An aspartate sat in the middle of this binding site, on a strand whose backbone edge lay open, with leucines and aromatic residues nearby. It belonged to the target, a bacterial DUF2442 domain-containing protein, and the binder was a 93-residue minibinder. All the structures and outcomes here were computed from models of the interface, and none was measured.

Target sequence: MLHLIKQINRVEPFKLNVLFNTGETKTVDLNQKLIDWSRSENSKFKDLLNPDYFMTVKLNTDLETVYWDNGIDFCPDSLYDWGK

Starting binder: GKRRLTARVVEVRDPNDNPEELDRIKEAALTIAKNLEVEEGEELPKVLISFVKALYEALKEAGIKHASVSIEGNKITVFTESLNSITLEFSLQ

Backbone model:
Amino acid sequence: MLHLIKQINRVEPFKLNVLFNTGETKTVDLNQKLIDWSRSENSKFKDLLNPDYFMTVKLNTDLETVYWDNGIDFCPDSLYDWGK
Amino acid sequence: GKRRLTARVVEVRDPNDNPEELDRIKEAALTIAKNLEVEEGEELPKVLISFVKALYEALKEAGIKHASVSIEGNKITVFTESLNSITLEFSLQ
Repeated sequence: MLHLIKQINRVEPFKLNVLFNTGETKTVDLNQKLIDWSRSENSKFKDLLNPDYFMTVKLNTDLETVYWDNGIDFCPDSLYDWGK
Repeated sequence: GKRRLTARVVEVRDPNDNPEELDRIKEAALTIAKNLEVEEGEELPKVLISFVKALYEALKEAGIKHASVSIEGNKITVFTESLNSITLEFSLQ
């Protein structure tokens, strides 16, 4: 079953609290992952380490996941696996 | 008539020398593009949303941990938890 994000409940640097299509609410802490991925040559992940920019996250209702205007989104099923 | 979604690999980053993971992503993406039913009149942005949702499922079934599937114009980049990435360029024929 594919997990999908229906709603963003709360946003903190660098945490997302989201509602999944299962009815589950989870908090996903992205801090360490963003640090790790920002060391790749993909500089767009570095933008997300700016707390003010991270807070601009949006819900893509077509893909049913979170995204930022710089083009980064996350696979919603991955966010489910990472969330608590 | 019917339109076909075509894809080609335009960038690969494999810092951990894991060609099997990227080959599996490529195979899944090309298979989805080949099999995706595109209605006459559909535009590329909407078709790519359908493609990405199918890709989410295929990567989950394959056990490939992926962080991001980003759409930028006619390109899709898959970035994995292994720090590998592959970018595909799409067109409607």

Each trial altered the template, meaning the best design so far, and was compared with it.

## Trial 1: Position 72

The substitution p.Glu72Ser removed a glutamate on the binder's second strand that formed a salt bridge with target Lys44. It brought a predicted gain and entered the template. Ser72 made no lasting contact with the target, while binder Lys53 settled against target Leu63. These contacts did not clearly explain the gain.

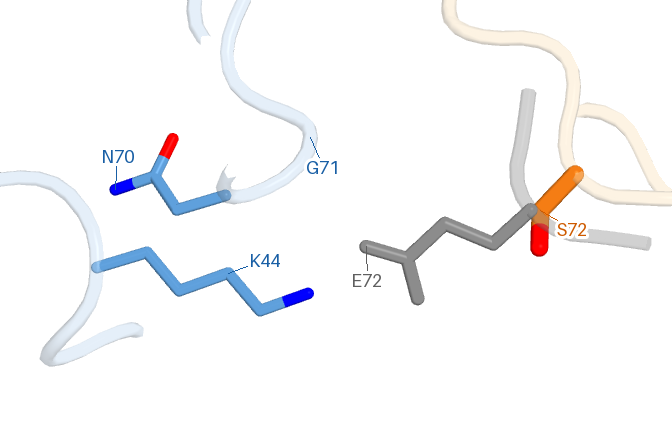
The p.Glu72Ser site, with the old side chain in gray, the new one in orange and target Lys44, Asn70 and Gly71 in blue. Throughout, dashed lines are the polar contacts of just the one model drawn; the text counts only contacts that most of the models share.

## Trial 2: Position 57

On the binder's second helix, p.Glu57Arg reversed the charge of a residue that grazed target Leu2. This was predicted to be neutral, and the template stayed. Arginine also only brushed Leu2, suggesting that charge mattered little at this fringe.

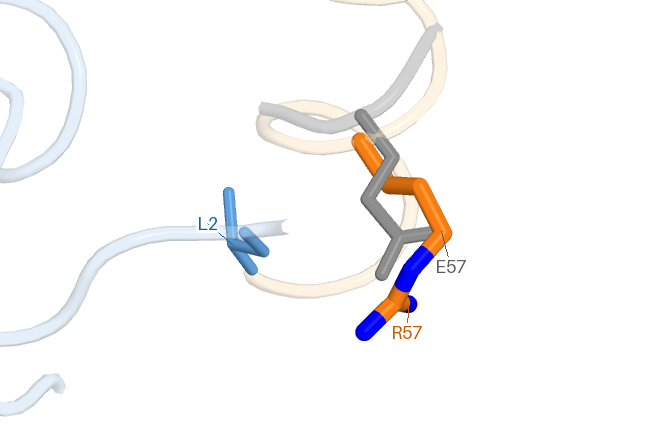
The p.Glu57Arg substitution beside target Leu2.

## Trial 3: Position 69

With p.Val69Ala, a second-strand residue resting on target Cys75 became smaller. The change was predicted to improve binding and was carried forward. Ala69 made a backbone-to-backbone hydrogen bond with target Asp73, the central aspartate. Binder Tyr56 left target Leu2, gaining contact with Phe74 and a hydrogen bond to Asp73. Less bulk probably let both strand and helix sit closer.

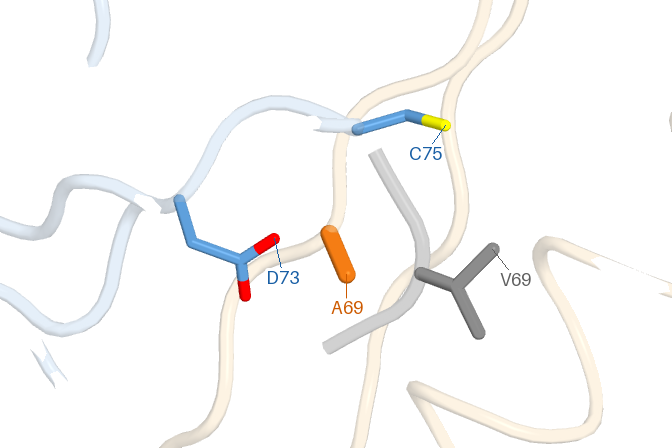
The p.Val69Ala substitution with target Asp73 and Cys75.

## Trial 4: Positions 52 and 57

Next came p.Val52Asp and p.Glu57Lys, at helix positions that touched target Leu63 and Leu2, respectively. The pair was predicted to be beneficial, and both joined the template. Asp52 still leaned on Leu63, close to the like charge of target Asp73, while Lys57 hardly reached Leu2. The contacts offered no clear explanation, and neither substitution could be credited alone.

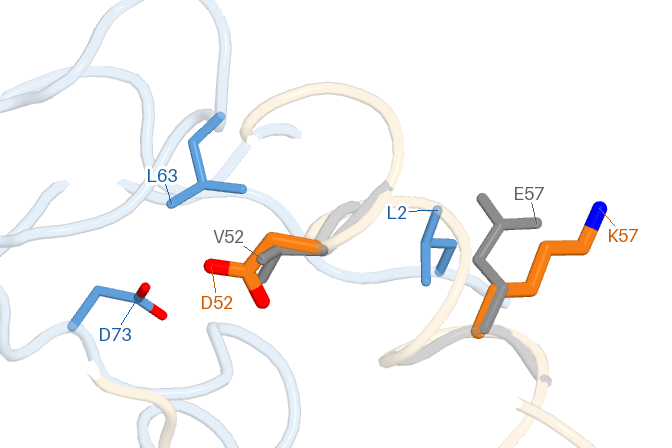
The p.Val52Asp and p.Glu57Lys pair with target Leu2, Leu63 and Asp73.

## Trial 5: Position 56

The substitution p.Tyr56Ala removed a ring on the helix that lay across target Asp73, Phe74, Cys75 and Pro76 and hydrogen-bonded to Asp73. A large predicted loss followed. Alanine merely skimmed target Leu2, and the backbone bonds from binder Ala69 and Ile71 to target Asp73 and Gly71 disappeared. The tyrosine apparently braced the strand pairing as well as covering the surface.

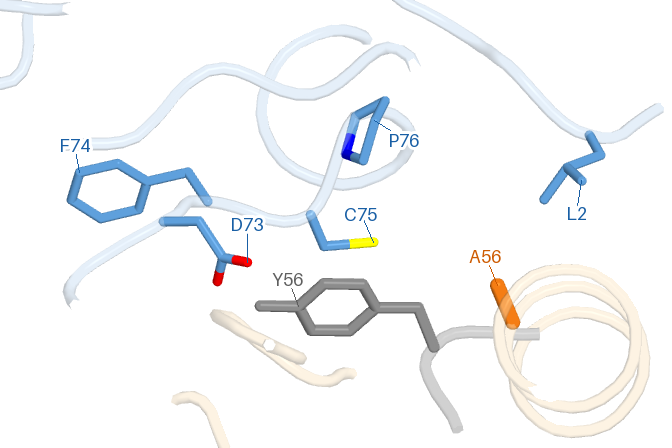
The p.Tyr56Ala substitution among target Leu2, Asp73, Phe74, Cys75 and Pro76.

## Trial 6: Position 52

In p.Asp52Leu, a hydrophobic residue replaced the aspartate lying against target Leu63 and near Asp73. It was predicted to impair binding severely. Leucine kept the Leu63 contact, but binder Tyr56 lost target Phe74. The extra bulk may have disturbed the helix's fit, outweighing any relief from charge repulsion.

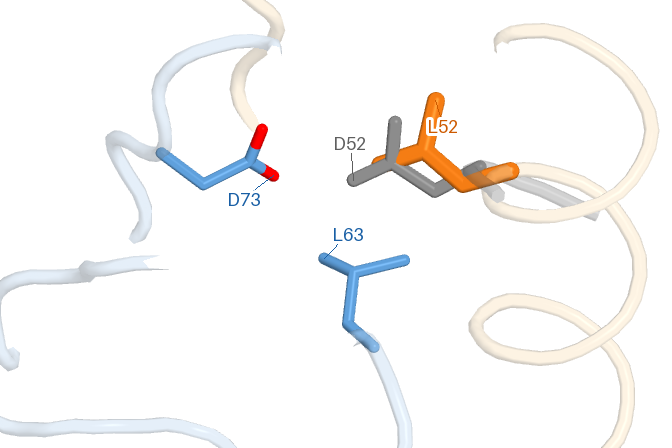
The p.Asp52Leu substitution beside target Leu63 and Asp73.

## Trial 7: Positions 49 and 56

This trial combined p.Ile49Lys and p.Tyr56Met on the helix. Ile49 had rested on target Asp62 and Leu63, and Tyr56 on the stretch from Asp73 to Pro76. The combination was predicted to be strongly deleterious. The binder could not be placed reliably, so its new contacts were unknown. Losing the ring, adding charge at a packing position, or both could have been responsible.

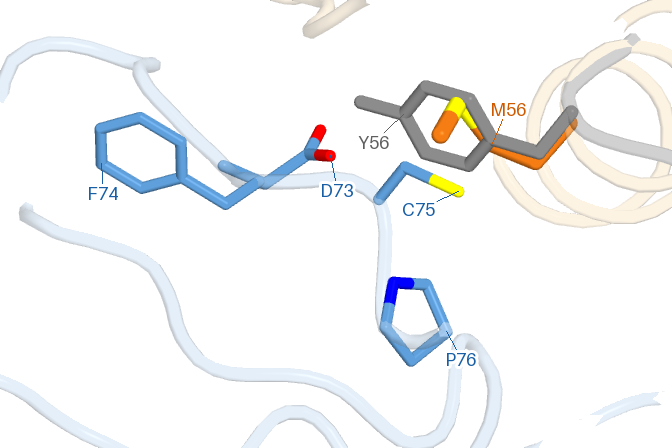
The p.Tyr56Met substitution, with the variant laid onto the template's pose, near target Asp73, Phe74, Cys75 and Pro76.

## Trial 8: Positions 81 and 83

Both p.Glu81Gly, in a loop, and p.Leu83Asn, on the fourth strand, changed residues lying against target Trp37. Predicted binding was essentially unchanged, and neither was kept. Gly81 only grazed Trp37, and Asn83 lightly touched target Asp36, Arg39 and Ser40. The salt bridge from binder Arg13 to target Glu41 also vanished, so these outer contacts seemed dispensable.

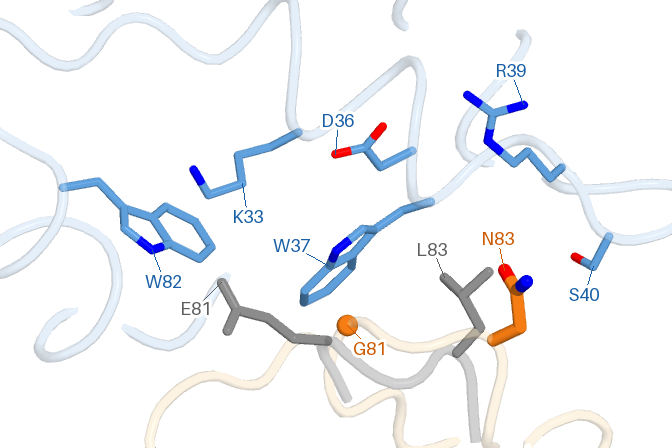
The p.Leu83Asn and p.Glu81Gly pair with target Lys33, Asp36, Trp37, Arg39, Ser40 and Trp82.

## Trial 9: Proline at 69

The substitution p.Ala69Pro altered the residue whose backbone paired with target Asp73. The predicted loss was large. Pro69 touched target Ile72 instead, and binder Tyr56 no longer lay against Asp73 and Phe74. Proline lacks an amide hydrogen and constrains the backbone, which probably spoiled the pairing.

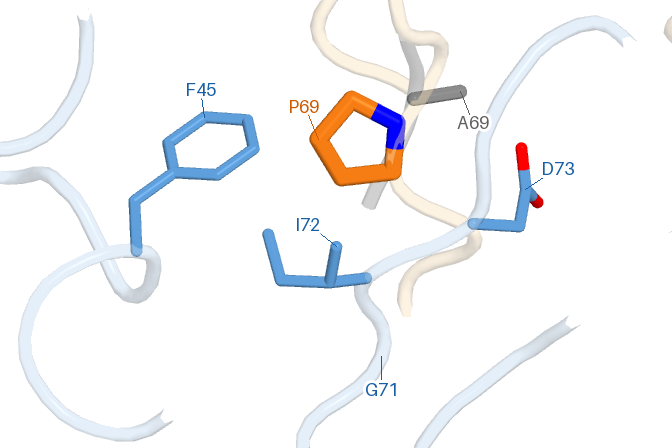
The p.Ala69Pro substitution with target Phe45, Gly71, Ile72 and Asp73.

## Trial 10: Positions 69 and 71

Here p.Ala69Pro came with p.Ile71Leu, changing residues backbone-bonded to target Asp73 and Gly71. Together they were predicted to impair binding greatly. Pro69 met target Phe45 and Ile72, Leu71 found no stable partner, and binder Tyr56 lost its hydrogen bond to Asp73. Proline alone had been costly, so the leucine's share remained unclear.

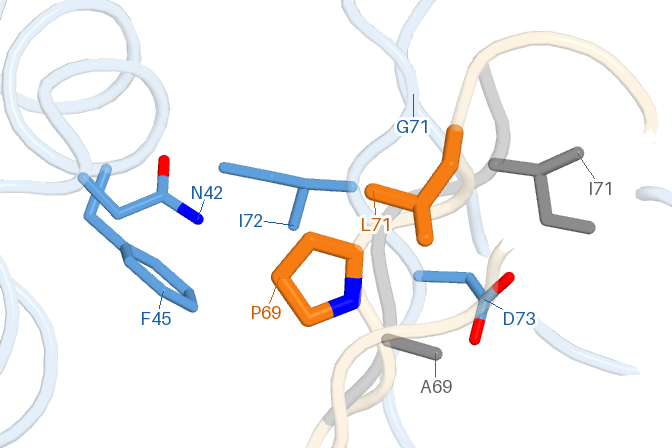
The p.Ala69Pro and p.Ile71Leu pair with target Asn42, Phe45, Gly71, Ile72 and Asp73.

## Trial 11: Arginine at 52

With p.Asp52Arg, the helix residue touching target Leu63 near Asp73 turned positive. This was predicted to be highly deleterious. Arg52 did form a salt bridge with Asp73, but binder Tyr56 lost its hydrogen bond there, and binder Lys53 lost its links to target Asp62 and Glu64. Like leucine, arginine may have been too large for its neighbors to hold their places.

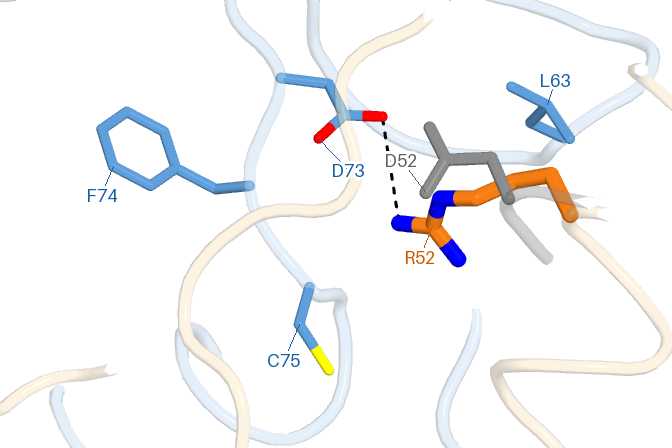
The p.Asp52Arg substitution with target Leu63, Asp73, Phe74 and Cys75.

## Trial 12: Positions 49 and 66

The substitutions were p.Ile49Leu, beside target Asp62 and Leu63, and p.His66Ala, where a second-strand histidine touched target Ser78 and hydrogen-bonded to Asp81 and Trp82. They were predicted to be neutral, leaving the template unchanged. Leu49 contacted target Asn60 and Leu63, and Ala66 made a backbone hydrogen bond with Ser78. New salt bridges from binder Lys46 and Lys65 to target Asp62 and Asp81 may have offset the missing histidine.

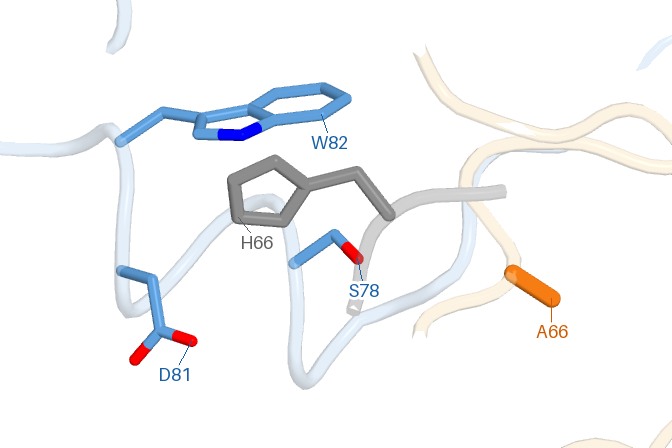
The p.His66Ala substitution beside target Ser78, Asp81 and Trp82.

## Trial 13: Positions 53 and 81

The pair p.Lys53Ser and p.Glu81Ala shortened two charged residues. On the helix, Lys53 had bonded to target Asp62's backbone, touched Leu63 and formed a salt bridge with Glu64, while Glu81 had rested on target Trp37. The result was a steep predicted loss. The binder shifted, with Ser53 hydrogen-bonding to target Asp77 and Ala81 making no consistent contact. Since position 81 had tolerated glycine in trial 8, losing the lysine was the likelier cause.

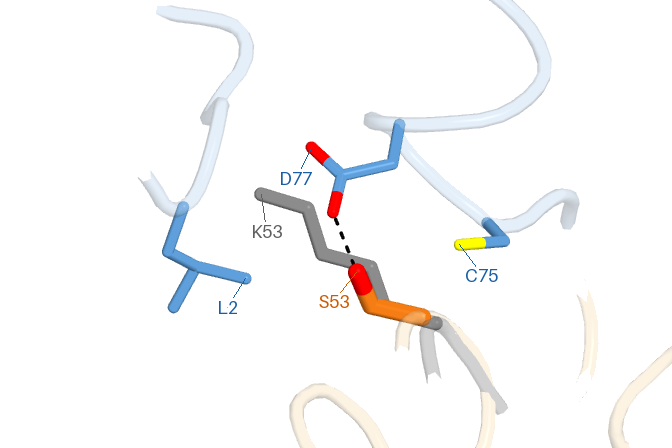
The p.Lys53Ser substitution, with the old binder laid onto the new pose, near target Leu2, Cys75 and Asp77.

## Trial 14: Positions 66 and 79

This trial joined p.His66Val, facing target Ser78, Asp81 and Trp82, with p.Phe79Glu, where a third-strand ring nestled against target Trp37, Ser40, Asn42 and Phe45. They were predicted to impair binding sharply. Val66 touched target Cys75 and made a backbone hydrogen bond with Ser78, while Glu79 retained only Phe45. Putting a charge into an aromatic patch was the probable problem, although no variant isolated it.

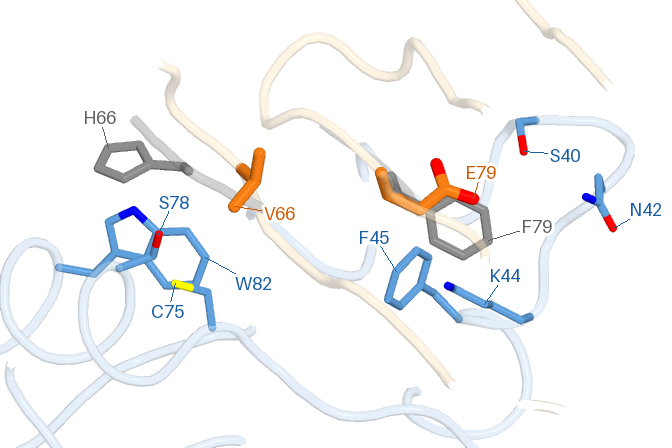
The p.His66Val and p.Phe79Glu pair with target Ser40, Asn42, Lys44, Phe45, Cys75, Ser78 and Trp82.

## Trial 15: Position 85

On the fourth strand, p.Ser85Tyr enlarged a serine that hydrogen-bonded to target Asn42. It gave a predicted loss. Tyrosine gave up that bond and only brushed target Glu41, while binder Ile49 and Tyr56 lost target Asp62 and Phe74, respectively. The ring was perhaps too big for the serine's spot.

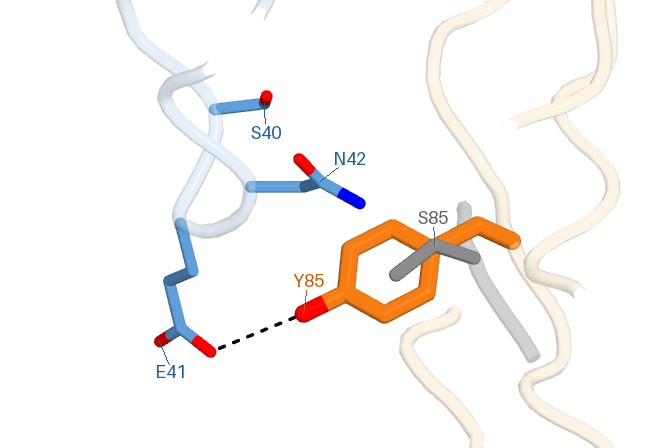
The p.Ser85Tyr substitution beside target Ser40, Glu41 and Asn42.

## Trial 16: Position 68

The substitution p.Ser68Ala removed the hydroxyl from a second-strand residue that bonded to target Asp73's backbone and sat against Trp37, Phe45 and Phe74. It was predicted to be neutral and was not adopted. Alanine kept the aromatic contacts, and binder Tyr56 gained a bond to Asp73's backbone. A compact fit seemed to matter more than the hydroxyl.

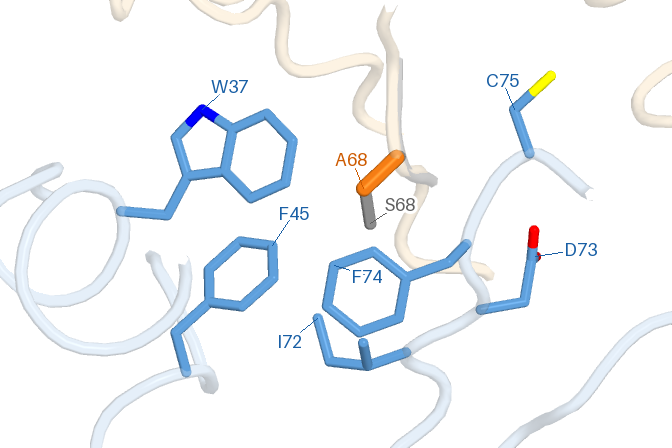
The p.Ser68Ala substitution among target Trp37, Phe45, Ile72, Asp73, Phe74 and Cys75.

## What this target wants

The best design was the template from trial 4, carrying p.Val52Asp, p.Glu57Lys, p.Val69Ala and p.Glu72Ser. It showed a large predicted gain over the start, with a confidently modelled interface.

Final binder: GKRRLTARVVEVRDPNDNPEELDRIKEAALTIAKNLEVEEGEELPKVLISFDKALYKALKEAGIKHASASISGNKITVFTESLNSITLEFSLQ

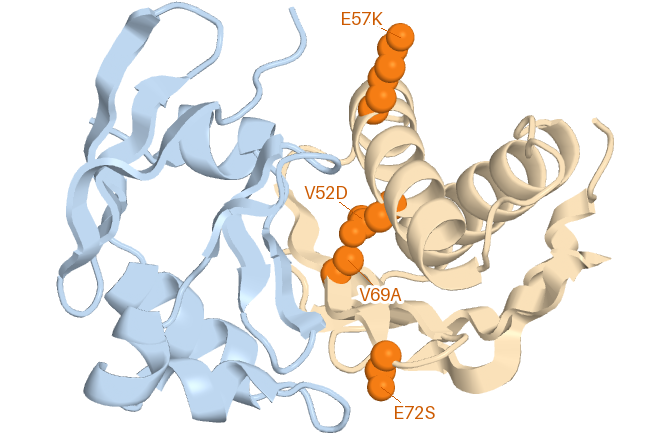
The whole final complex, with the target in pale blue, the binder in pale orange and side chains differing from the start as orange spheres.

The predictions favored a binder strand paired with the target's backbone at Gly71, Asp73 and Cys75, through binder Ile71, Ala69 and Ala67. Small side chains suited positions 68 and 69. On the binder's helix, they favored tyrosine at 56 to cover target Asp73 through Pro76, and aspartate over leucine or arginine at 52. Serine did better than tyrosine at 85, next to target Asn42. With less certainty, because the substitutions came in pairs, they also favored lysine at 53 reaching target Glu64 and an aromatic ring at 79 against target Trp37 and Phe45.

Binder positions 57, 81 and 83 appeared more forgiving, and 72 needed no salt bridge. The predictions argued against putting proline in the pairing strand, removing the ring at 56, or adding bulk at 52, even when that bulk offered a new salt bridge.